# Substitutions in a nanobody against peptidyl-tRNA hydrolase

The target is peptidyl-tRNA hydrolase: MDYKQVILVREDLKLTRGKMSAQASHASVGAVLKSHKDDIKKWQDCGMKKVVLKVKDLAELYSYKQKAEDAGLVCMLIIDAGHTHLEPNTVTCLGIGPDKVEKIDKVTGGLPLVN

The starting nanobody, numbered sequentially rather than by an antibody scheme: EVQLLESGGGEVQPGGSLRLSCAASGFKNKKLFVSWYRQAPGKQREWVSTIQNKGATAYAESVKGRFTISRDNAKNTLYLQMSSLRAEDTAVYYCAAEKNDGGHERGAFAPLNEYWGQGTLVTVKP

Predicted starting complex, target first:
Amino acid sequence: MDYKQVILVREDLKLTRGKMSAQASHASVGAVLKSHKDDIKKWQDCGMKKVVLKVKDLAELYSYKQKAEDAGLVCMLIIDAGHTHLEPNTVTCLGIGPDKVEKIDKVTGGLPLVN
Amino acid sequence: EVQLLESGGGEVQPGGSLRLSCAASGFKNKKLFVSWYRQAPGKQREWVSTIQNKGATAYAESVKGRFTISRDNAKNTLYLQMSSLRAEDTAVYYCAAEKNDGGHERGAFAPLNEYWGQGTLVTVKP
Repeated sequence: MDYKQVILVREDLKLTRGKMSAQASHASVGAVLKSHKDDIKKWQDCGMKKVVLKVKDLAELYSYKQKAEDAGLVCMLIIDAGHTHLEPNTVTCLGIGPDKVEKIDKVTGGLPLVN
Repeated sequence: EVQLLESGGGEVQPGGSLRLSCAASGFKNKKLFVSWYRQAPGKQREWVSTIQNKGATAYAESVKGRFTISRDNAKNTLYLQMSSLRAEDTAVYYCAAEKNDGGHERGAFAPLNEYWGQGTLVTVKP
């Protein structure tokens, strides 16, 4: 049974590669810390697969948070405390899972990858 | 401790308007990320609208153009102005606060602690 984690990043924020990497790392760790140990272990056994997808704006991010929560997926919303590029307390990304690939794909399978 | 109290719900005819309020206490000069949710009988709670710290707003597609979220930071009060109400807007409306924990420096994230009010009922008569 295959497991993965998905991270959704806001396209409208135009995050630099370094900032996107840091924010995605926060989402990944935060979601794992909320996850049941059995799901974490299964995900580790699958190589800790991660997929980073983009959403267009804050409204779309919240729409997917709702869909993921309705599907029973662990979610972690990341708020950046502030950088020179972002307003303080800006929502940047959402961590989803780790969980079964088919369960996550029902929610996020239509979203584009971050290039 | 963060406490949220919704008010302003009631009974209204289709096409009518209501203004919901959410009084917040227990905030220590933190600008919170605050949202409205709703739950119709027998359905799951759904997101309605969010306002970010500096005032940027987002709305669920089902309410966009009809509902307006706003905040009065001096009163620590969140508002939802609802207009053009429809029968499908009948629900218990909740405000929720998502708060950064302390220890936030330069790009650090905070696990959000969700706080919920007890809800206020909006009934739109058929």

Every structure and binding effect described here is computed, not measured.

## Candidate 1: K31N/A58Y

Problem: Is this binder improved by K31N/A58Y?

Solution: It appears not; predicted binding worsens. In the parent, meaning the best design so far, CDR1 residue K31 grazes target N89, and CDR2 residue A58 rests against target L58 and A59. The candidate cannot be placed reliably on the target, so neither substitution can be singled out.

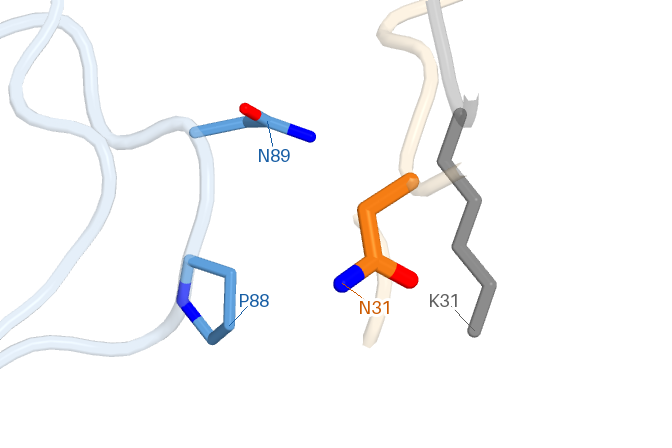
K31N near target P88 and N89, with the old side chain in gray, the new one in orange and target residues in blue. These views use one predicted model apiece and draw its polar contacts as dashes; the description keeps to bonds found in a majority of the models.

## Candidate 2: N53S/N100D

Problem: Would N53S/N100D disrupt binding to the target?

Solution: Yes, binding is predicted to suffer. Binder N53 in CDR2 only brushes target P88 and N89, while N100 in CDR3 hydrogen-bonds to target N89. Aspartate adds a charge and gives up asparagine's side-chain donor, which might spoil that bond, though no dependable model shows it.

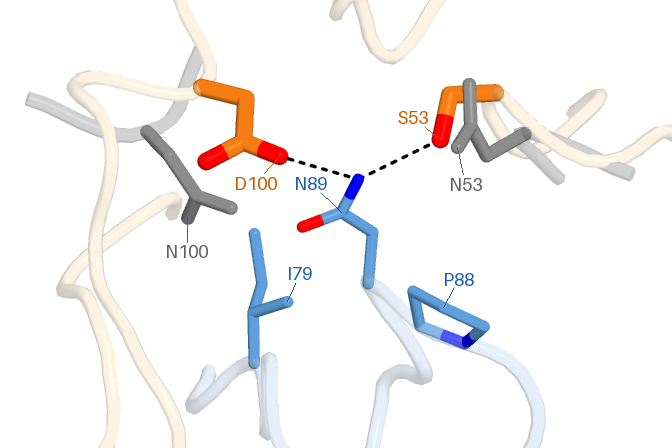
N53S/N100D beside target I79, P88 and N89.

## Candidate 3: T50S/R106Y/L112Y

Problem: Is the T50S/R106Y/L112Y variant predicted to be the better binder here?

Solution: No, it is predicted to be worse. The parent's T50 in CDR2 lies against target Y62. In CDR3, R106 skims target H83 and L112 meets target L77 and I79. Removing a methyl group at 50 or adding a bulky ring at 112 could upset the hydrophobic fit, but the new arrangement is uncertain.

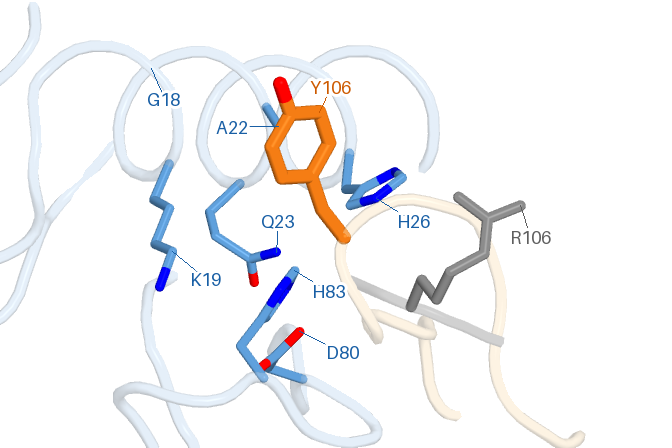
R106Y laid onto the parent's pose, near target Q23, H26 and H83.

## Candidate 4: A58I/F109K

Problem: Does A58I/F109K improve this binder?

Solution: It appears not; predicted binding worsens sharply. Binder A58 sits against target L58 and A59. F109 in CDR3 contacts target H26 and I78, and its backbone hydrogen-bonds to that histidine. The candidate puts a branched side chain at the first site and a charge at the second, and without a trustworthy pose their effects cannot be separated.

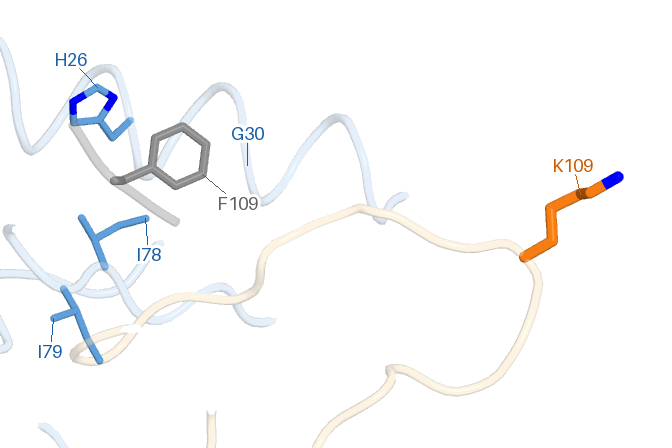
F109K overlaid on the parent's pose, with target H26, I78 and I79.

## Candidate 5: N53S/E98L/F109K

Problem: Would N53S/E98L/F109K disrupt binding to the target?

Solution: No, it enhances predicted binding, and this candidate becomes the parent. Binder S53 hydrogen-bonds to the backbone of target P88, which asparagine only brushed, and the backbone of neighboring K54 gains a bond to target E87. In CDR3, E98L trades a hydrogen bond to target Y62 for light contact with target L77 and I79. Binder K109 still leans on target H26 but lacks phenylalanine's backbone bond and its contact with target I78.

Leucine plausibly suits those hydrophobic neighbors better than a carboxylate does. N53S and F109K each appeared in a losing candidate, so context seems to matter, but nothing isolates E98L.

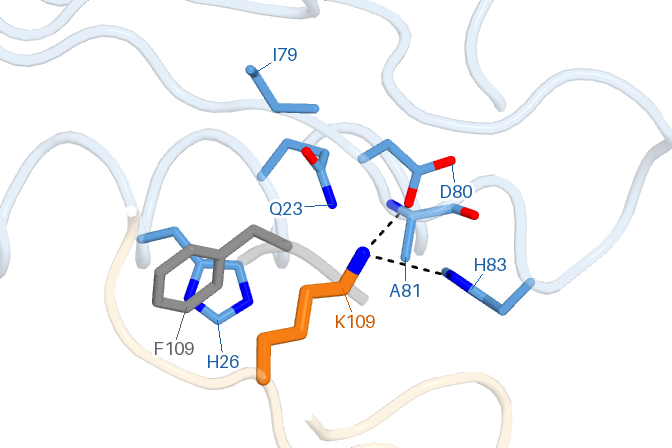
F109K near target H26, I79 and H83, with the old binder laid onto the new pose.

## Candidate 6: L32Y/Q52R/K109N

Problem: Is the L32Y/Q52R/K109N variant predicted to be the better binder?

Solution: No, it is predicted to be far worse. The parent's L32 in CDR1 grazes target N89, Q52 in CDR2 lies against target L58, and K109 meets target H26. Arginine at 52 would bring positive charge near target R10. Repulsion is only a guess, since the candidate has no well-defined placement.

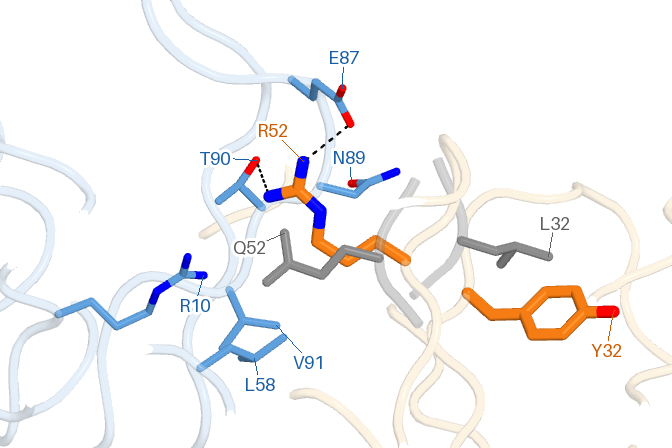
Q52R and L32Y among target R10, L58, N89 and V91.

## Candidate 7: Q52N/K109S

Problem: Is this binder improved by Q52N/K109S?

Solution: It appears not; computed binding is much worse. Both substitutions shorten binder side chains that reach the target, Q52 to target L58 and K109 to target H26. The replacements may fall short of those partners, although the model is too uncertain to confirm it.

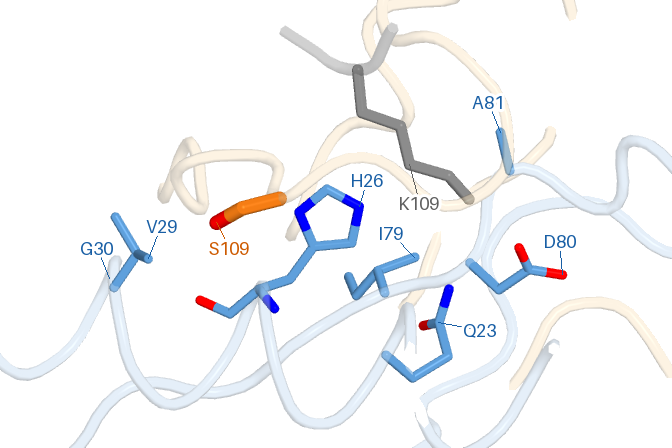
K109S laid onto the parent's pose, near target Q23, H26 and I79.

## Candidate 8: L32Y/A58K

Problem: Would L32Y/A58K disrupt binding to the target?

Solution: Yes, predicted binding is badly disrupted. Binder L32 has only a glancing contact with target N89, while A58 fits against target L58 and A59. A charged lysine may sit poorly by that nonpolar pair and nearby target R10. No reliable pose emerges, however, and the tyrosine could equally be responsible.

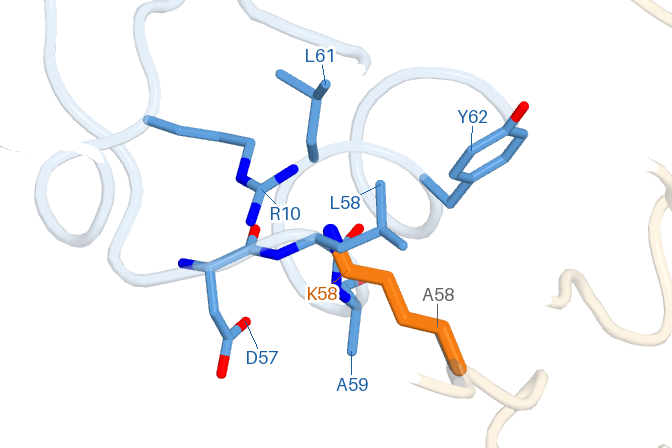
A58K overlaid on the parent's pose, with target R10, D57, L58 and A59.

## Candidate 9: T50A/A58M

Problem: Is T50A/A58M predicted to make the better binder here?

Solution: No, the prediction is far worse. Binder T50 and A58 cover adjacent parts of a target helix, at Y62 and at L58 and A59 respectively. Alanine trims one side chain while methionine lengthens the other. The candidate's position is unresolved, so contacts cannot explain the loss.

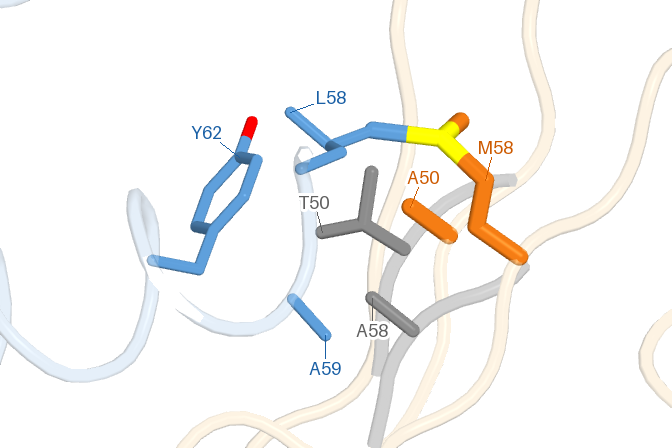
T50A/A58M beside target L58, A59 and Y62.

## Candidate 10: K30R/T50M

Problem: Is this binder improved by K30R/T50M?

Solution: It appears not; predicted binding worsens. In CDR1, R30 just reaches target N89, where lysine had no steady partner. Binder M50 keeps the contact with target Y62 and adds target L58, but the backbone bond from binder K54 to target E87 disappears. The larger methionine may nudge CDR2 out of place, offsetting the extra packing.

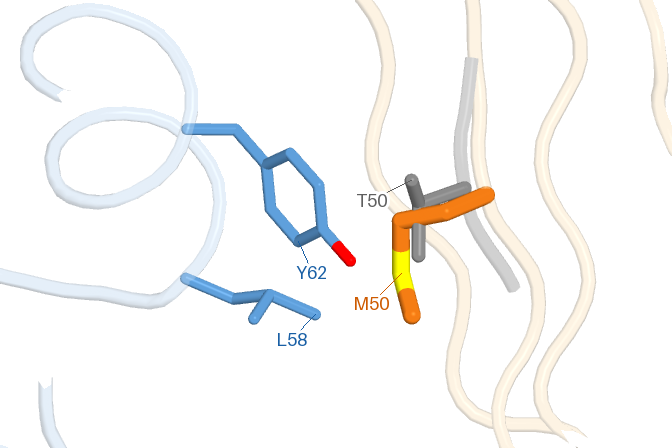
T50M next to target L58 and Y62.

## Candidate 11: A58T/L98D/G103N

Problem: Would A58T/L98D/G103N disrupt binding?

Solution: Yes, modelled binding is severely disrupted. In the parent, A58 meets target L58 and A59, L98 brushes target L77 and I79, and G103 in CDR3 skims target A81. Aspartate would put a charge beside hydrophobic side chains, and replacing glycine restricts the loop. Either could hurt, but there is no credible pose to check.

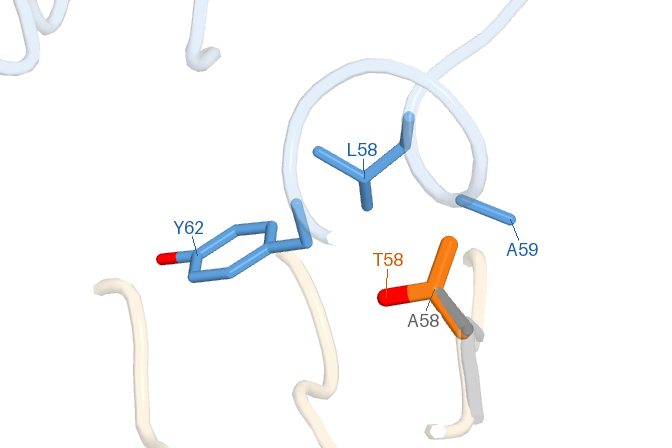
A58T laid onto the parent's pose, beside target L58, A59 and Y62.

## Candidate 12: K28T/Q52E

Problem: Is the K28T/Q52E variant predicted to be the better binder here?

Solution: Yes, it is predicted to be better, and both substitutions carry forward. Binder E52 retains glutamine's packing against target L58 and adds a salt bridge to target R10. Position 28 in CDR1 has no lasting contact before or after.

Elsewhere, binder K31 gains a hydrogen bond to the backbone of target T84 and contact with target H85. Binder S53 swaps its bond to target P88 for packing, and K54 lets go of target E87. The salt bridge is the likeliest benefit, since glutamate offers the same reach with a complementary charge, though it is not tested alone.

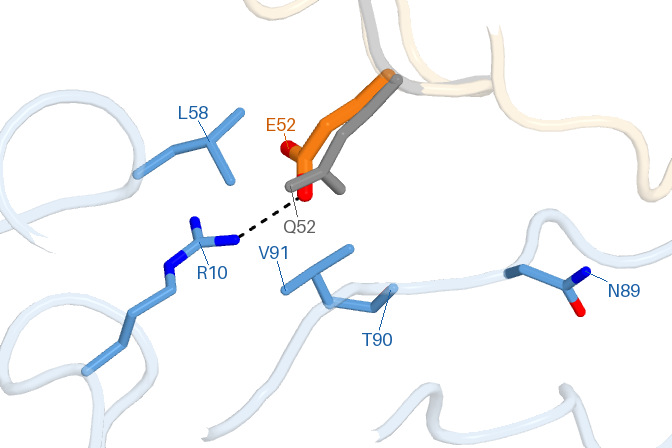
Q52E with target R10, L58 and V91.

## Candidate 13: E52F/G103W

Problem: Does E52F/G103W improve this binder?

Solution: It appears not; predicted binding falls steeply. Binder E52 pairs with target R10 and touches target L58, and phenylalanine cannot supply that charge. Tryptophan adds great bulk where binder G103 grazes target A81. A lost salt bridge and crowding are both plausible causes, though the candidate cannot be positioned with confidence.

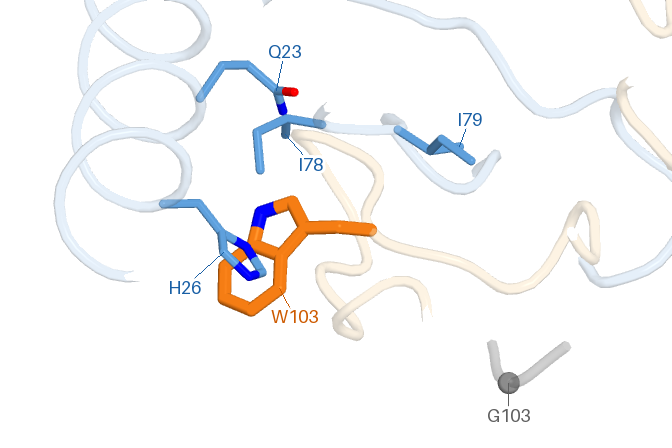
G103W overlaid on the parent's pose, near target Q23, H26, I78 and I79.

## Candidate 14: F33L/A58Y

Problem: Would F33L/A58Y disrupt binding to the target?

Solution: No, it enhances computed binding, making this the new parent. Binder Y58 keeps alanine's contacts with target L58 and A59, extends to target D57 and hydrogen-bonds to target R10. In CDR1, F33 packed against target Y62 and V91, whereas L33 only brushes these and target I79 and N89.

The pose shifts. Binder W47 settles against target A59, T50 against target L58 and K54 against target E87, while K31 loses its bond to target T84 and its packing with target H85 and N89. A58Y also appeared in the unsuccessful first candidate, so the tyrosine may need the smaller residue at 33, or the substitutions accepted since, to fit.

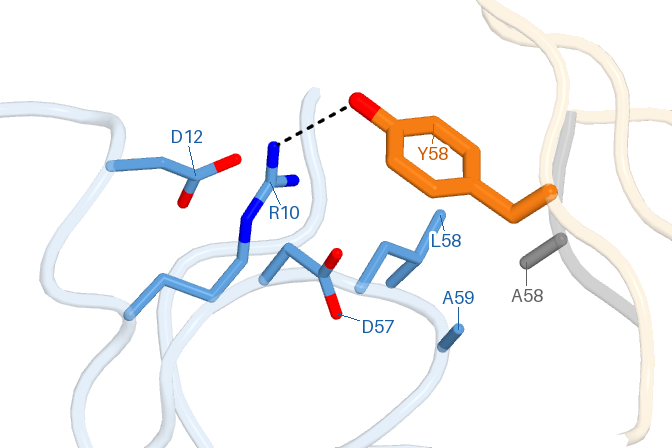
A58Y among target R10, D57, L58 and A59.

## Candidate 15: E52L/S53F

Problem: Is the E52L/S53F variant predicted to be the better binder?

Solution: No, it is predicted to be much worse. Leucine might preserve binder E52's contact with target L58, but not its salt bridge to target R10. Phenylalanine adds a large ring where binder S53 skims target E87 and P88. The pose is uncertain, but removing the acid again coincides with a large loss.

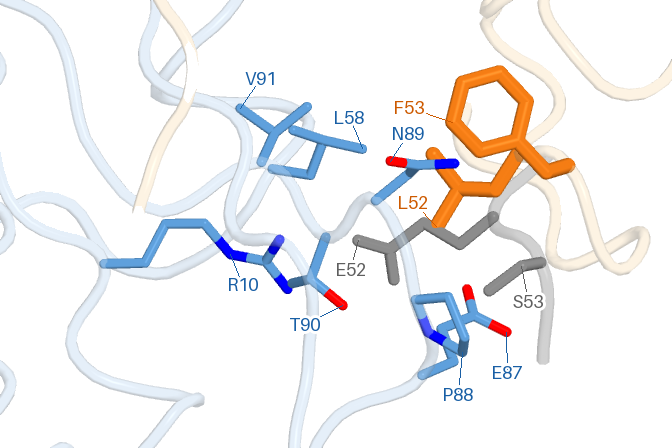
E52L/S53F near target R10, L58, E87 and P88.

## Candidate 16: Y58L/G102V

Problem: Is this binder improved by Y58L/G102V?

Solution: It appears not; expected binding worsens greatly. Binder Y58 lies across target D57, L58 and A59 and hydrogen-bonds to target R10, which a leucine side chain cannot do. G102 in CDR3 has no steady partner, though valine could stiffen the loop. Without a reliable pose, both explanations stay open.

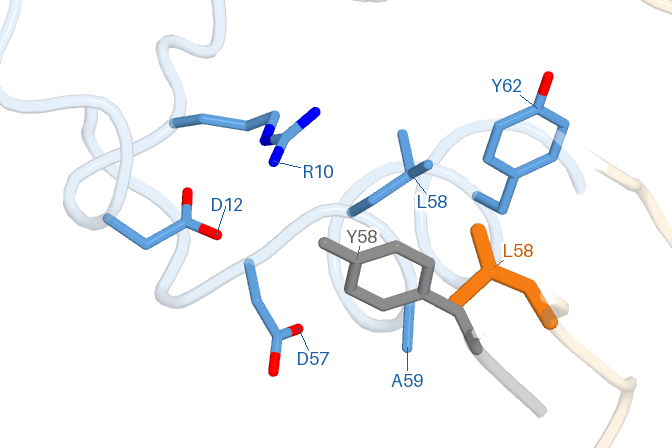
Y58L beside target R10, D57, L58 and A59.

## Candidate 17: L33K/Y59V

Problem: Would L33K/Y59V disrupt binding to the target?

Solution: Yes, predicted binding is heavily disrupted. Binder L33 lightly touches target Y62, I79, N89 and V91, whereas K33 packs against that asparagine and forms a salt bridge with target E87. Position 59 in CDR2 grazes target A59 either way, and binder L98 loses its packing against target I79. A charge in this partly hydrophobic site may cost more than the salt bridge returns.

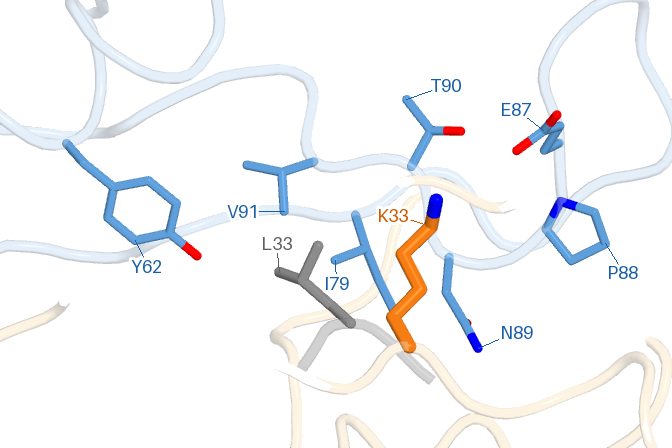
L33K with target Y62, I79, E87 and N89.

## Candidate 18: L33Y/K54I

Problem: Is the L33Y/K54I variant predicted to be the better binder here?

Solution: No, it is predicted to be far worse. Binder Y33 replaces leucine's light contacts with firmer ones to target N89, T90 and V91. However, I54 loses lysine's contact with target E87, and binder N100 loses its packing against target I79 and its backbone bond to target N89. The ring may displace CDR3, although K54I could also be to blame.

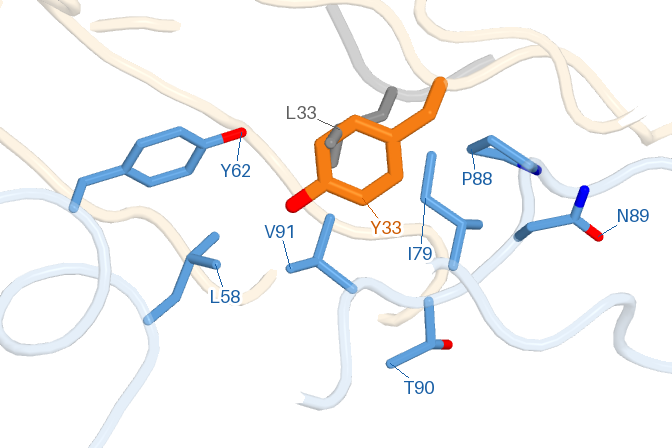
L33Y among target I79, N89, T90 and V91.

## The resulting design

The best design is candidate 14, which carries K28T/F33L/Q52E/N53S/A58Y/E98L/F109K. It is predicted to bind far better than the starting nanobody, with moderate confidence in the modelled interface.

Its sequence: EVQLLESGGGEVQPGGSLRLSCAASGFTNKKLLVSWYRQAPGKQREWVSTIESKGATYYAESVKGRFTISRDNAKNTLYLQMSSLRAEDTAVYYCAALKNDGGHERGAKAPLNEYWGQGTLVTVKP

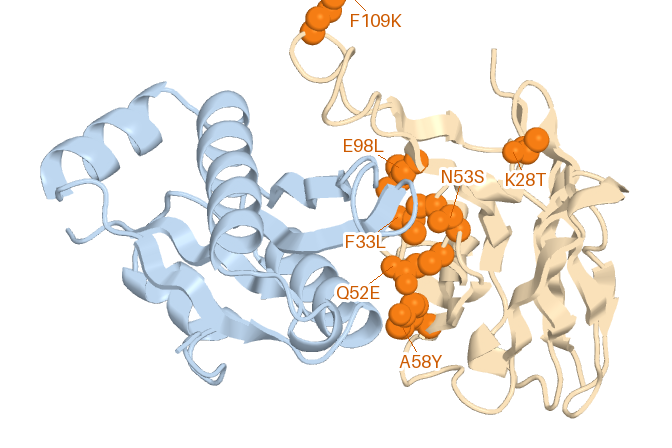
The whole final complex, with the target in pale blue, the binder in pale orange and side chains that differ from the start as orange spheres.

## What this target wants from a binder

The predictions favor a CDR2 that engages target R10 and L58 together. Glutamate at binder position 52 supplies a salt bridge and tyrosine at 58 a hydrogen bond, and both pack against the leucine. Binder T50 and framework W47 extend this coverage over target L58, A59 and Y62.

They also favor hydrophobic contact with target I79, provided by leucines at binder positions 98 and 112. Binder N100 packs there too and hydrogen-bonds to that residue's backbone. Along the neighboring target loop, N89 bonds with the backbones of binder K31 and N100, while binder K54 rests against target E87. Leucine is favored at binder position 33, at least alongside Y58.

Candidates fare poorly in the predictions when they make binder position 52 positive, shorter or hydrophobic, replace T50, put aspartate at 98 or 100, or put lysine or tyrosine at 33. At 58, isoleucine, leucine, methionine, threonine and lysine appear only in losing candidates. Every candidate combines substitutions, so these preferences are inferences. More broadly, the predictions argue against chasing a new contact at the expense of those around target I79.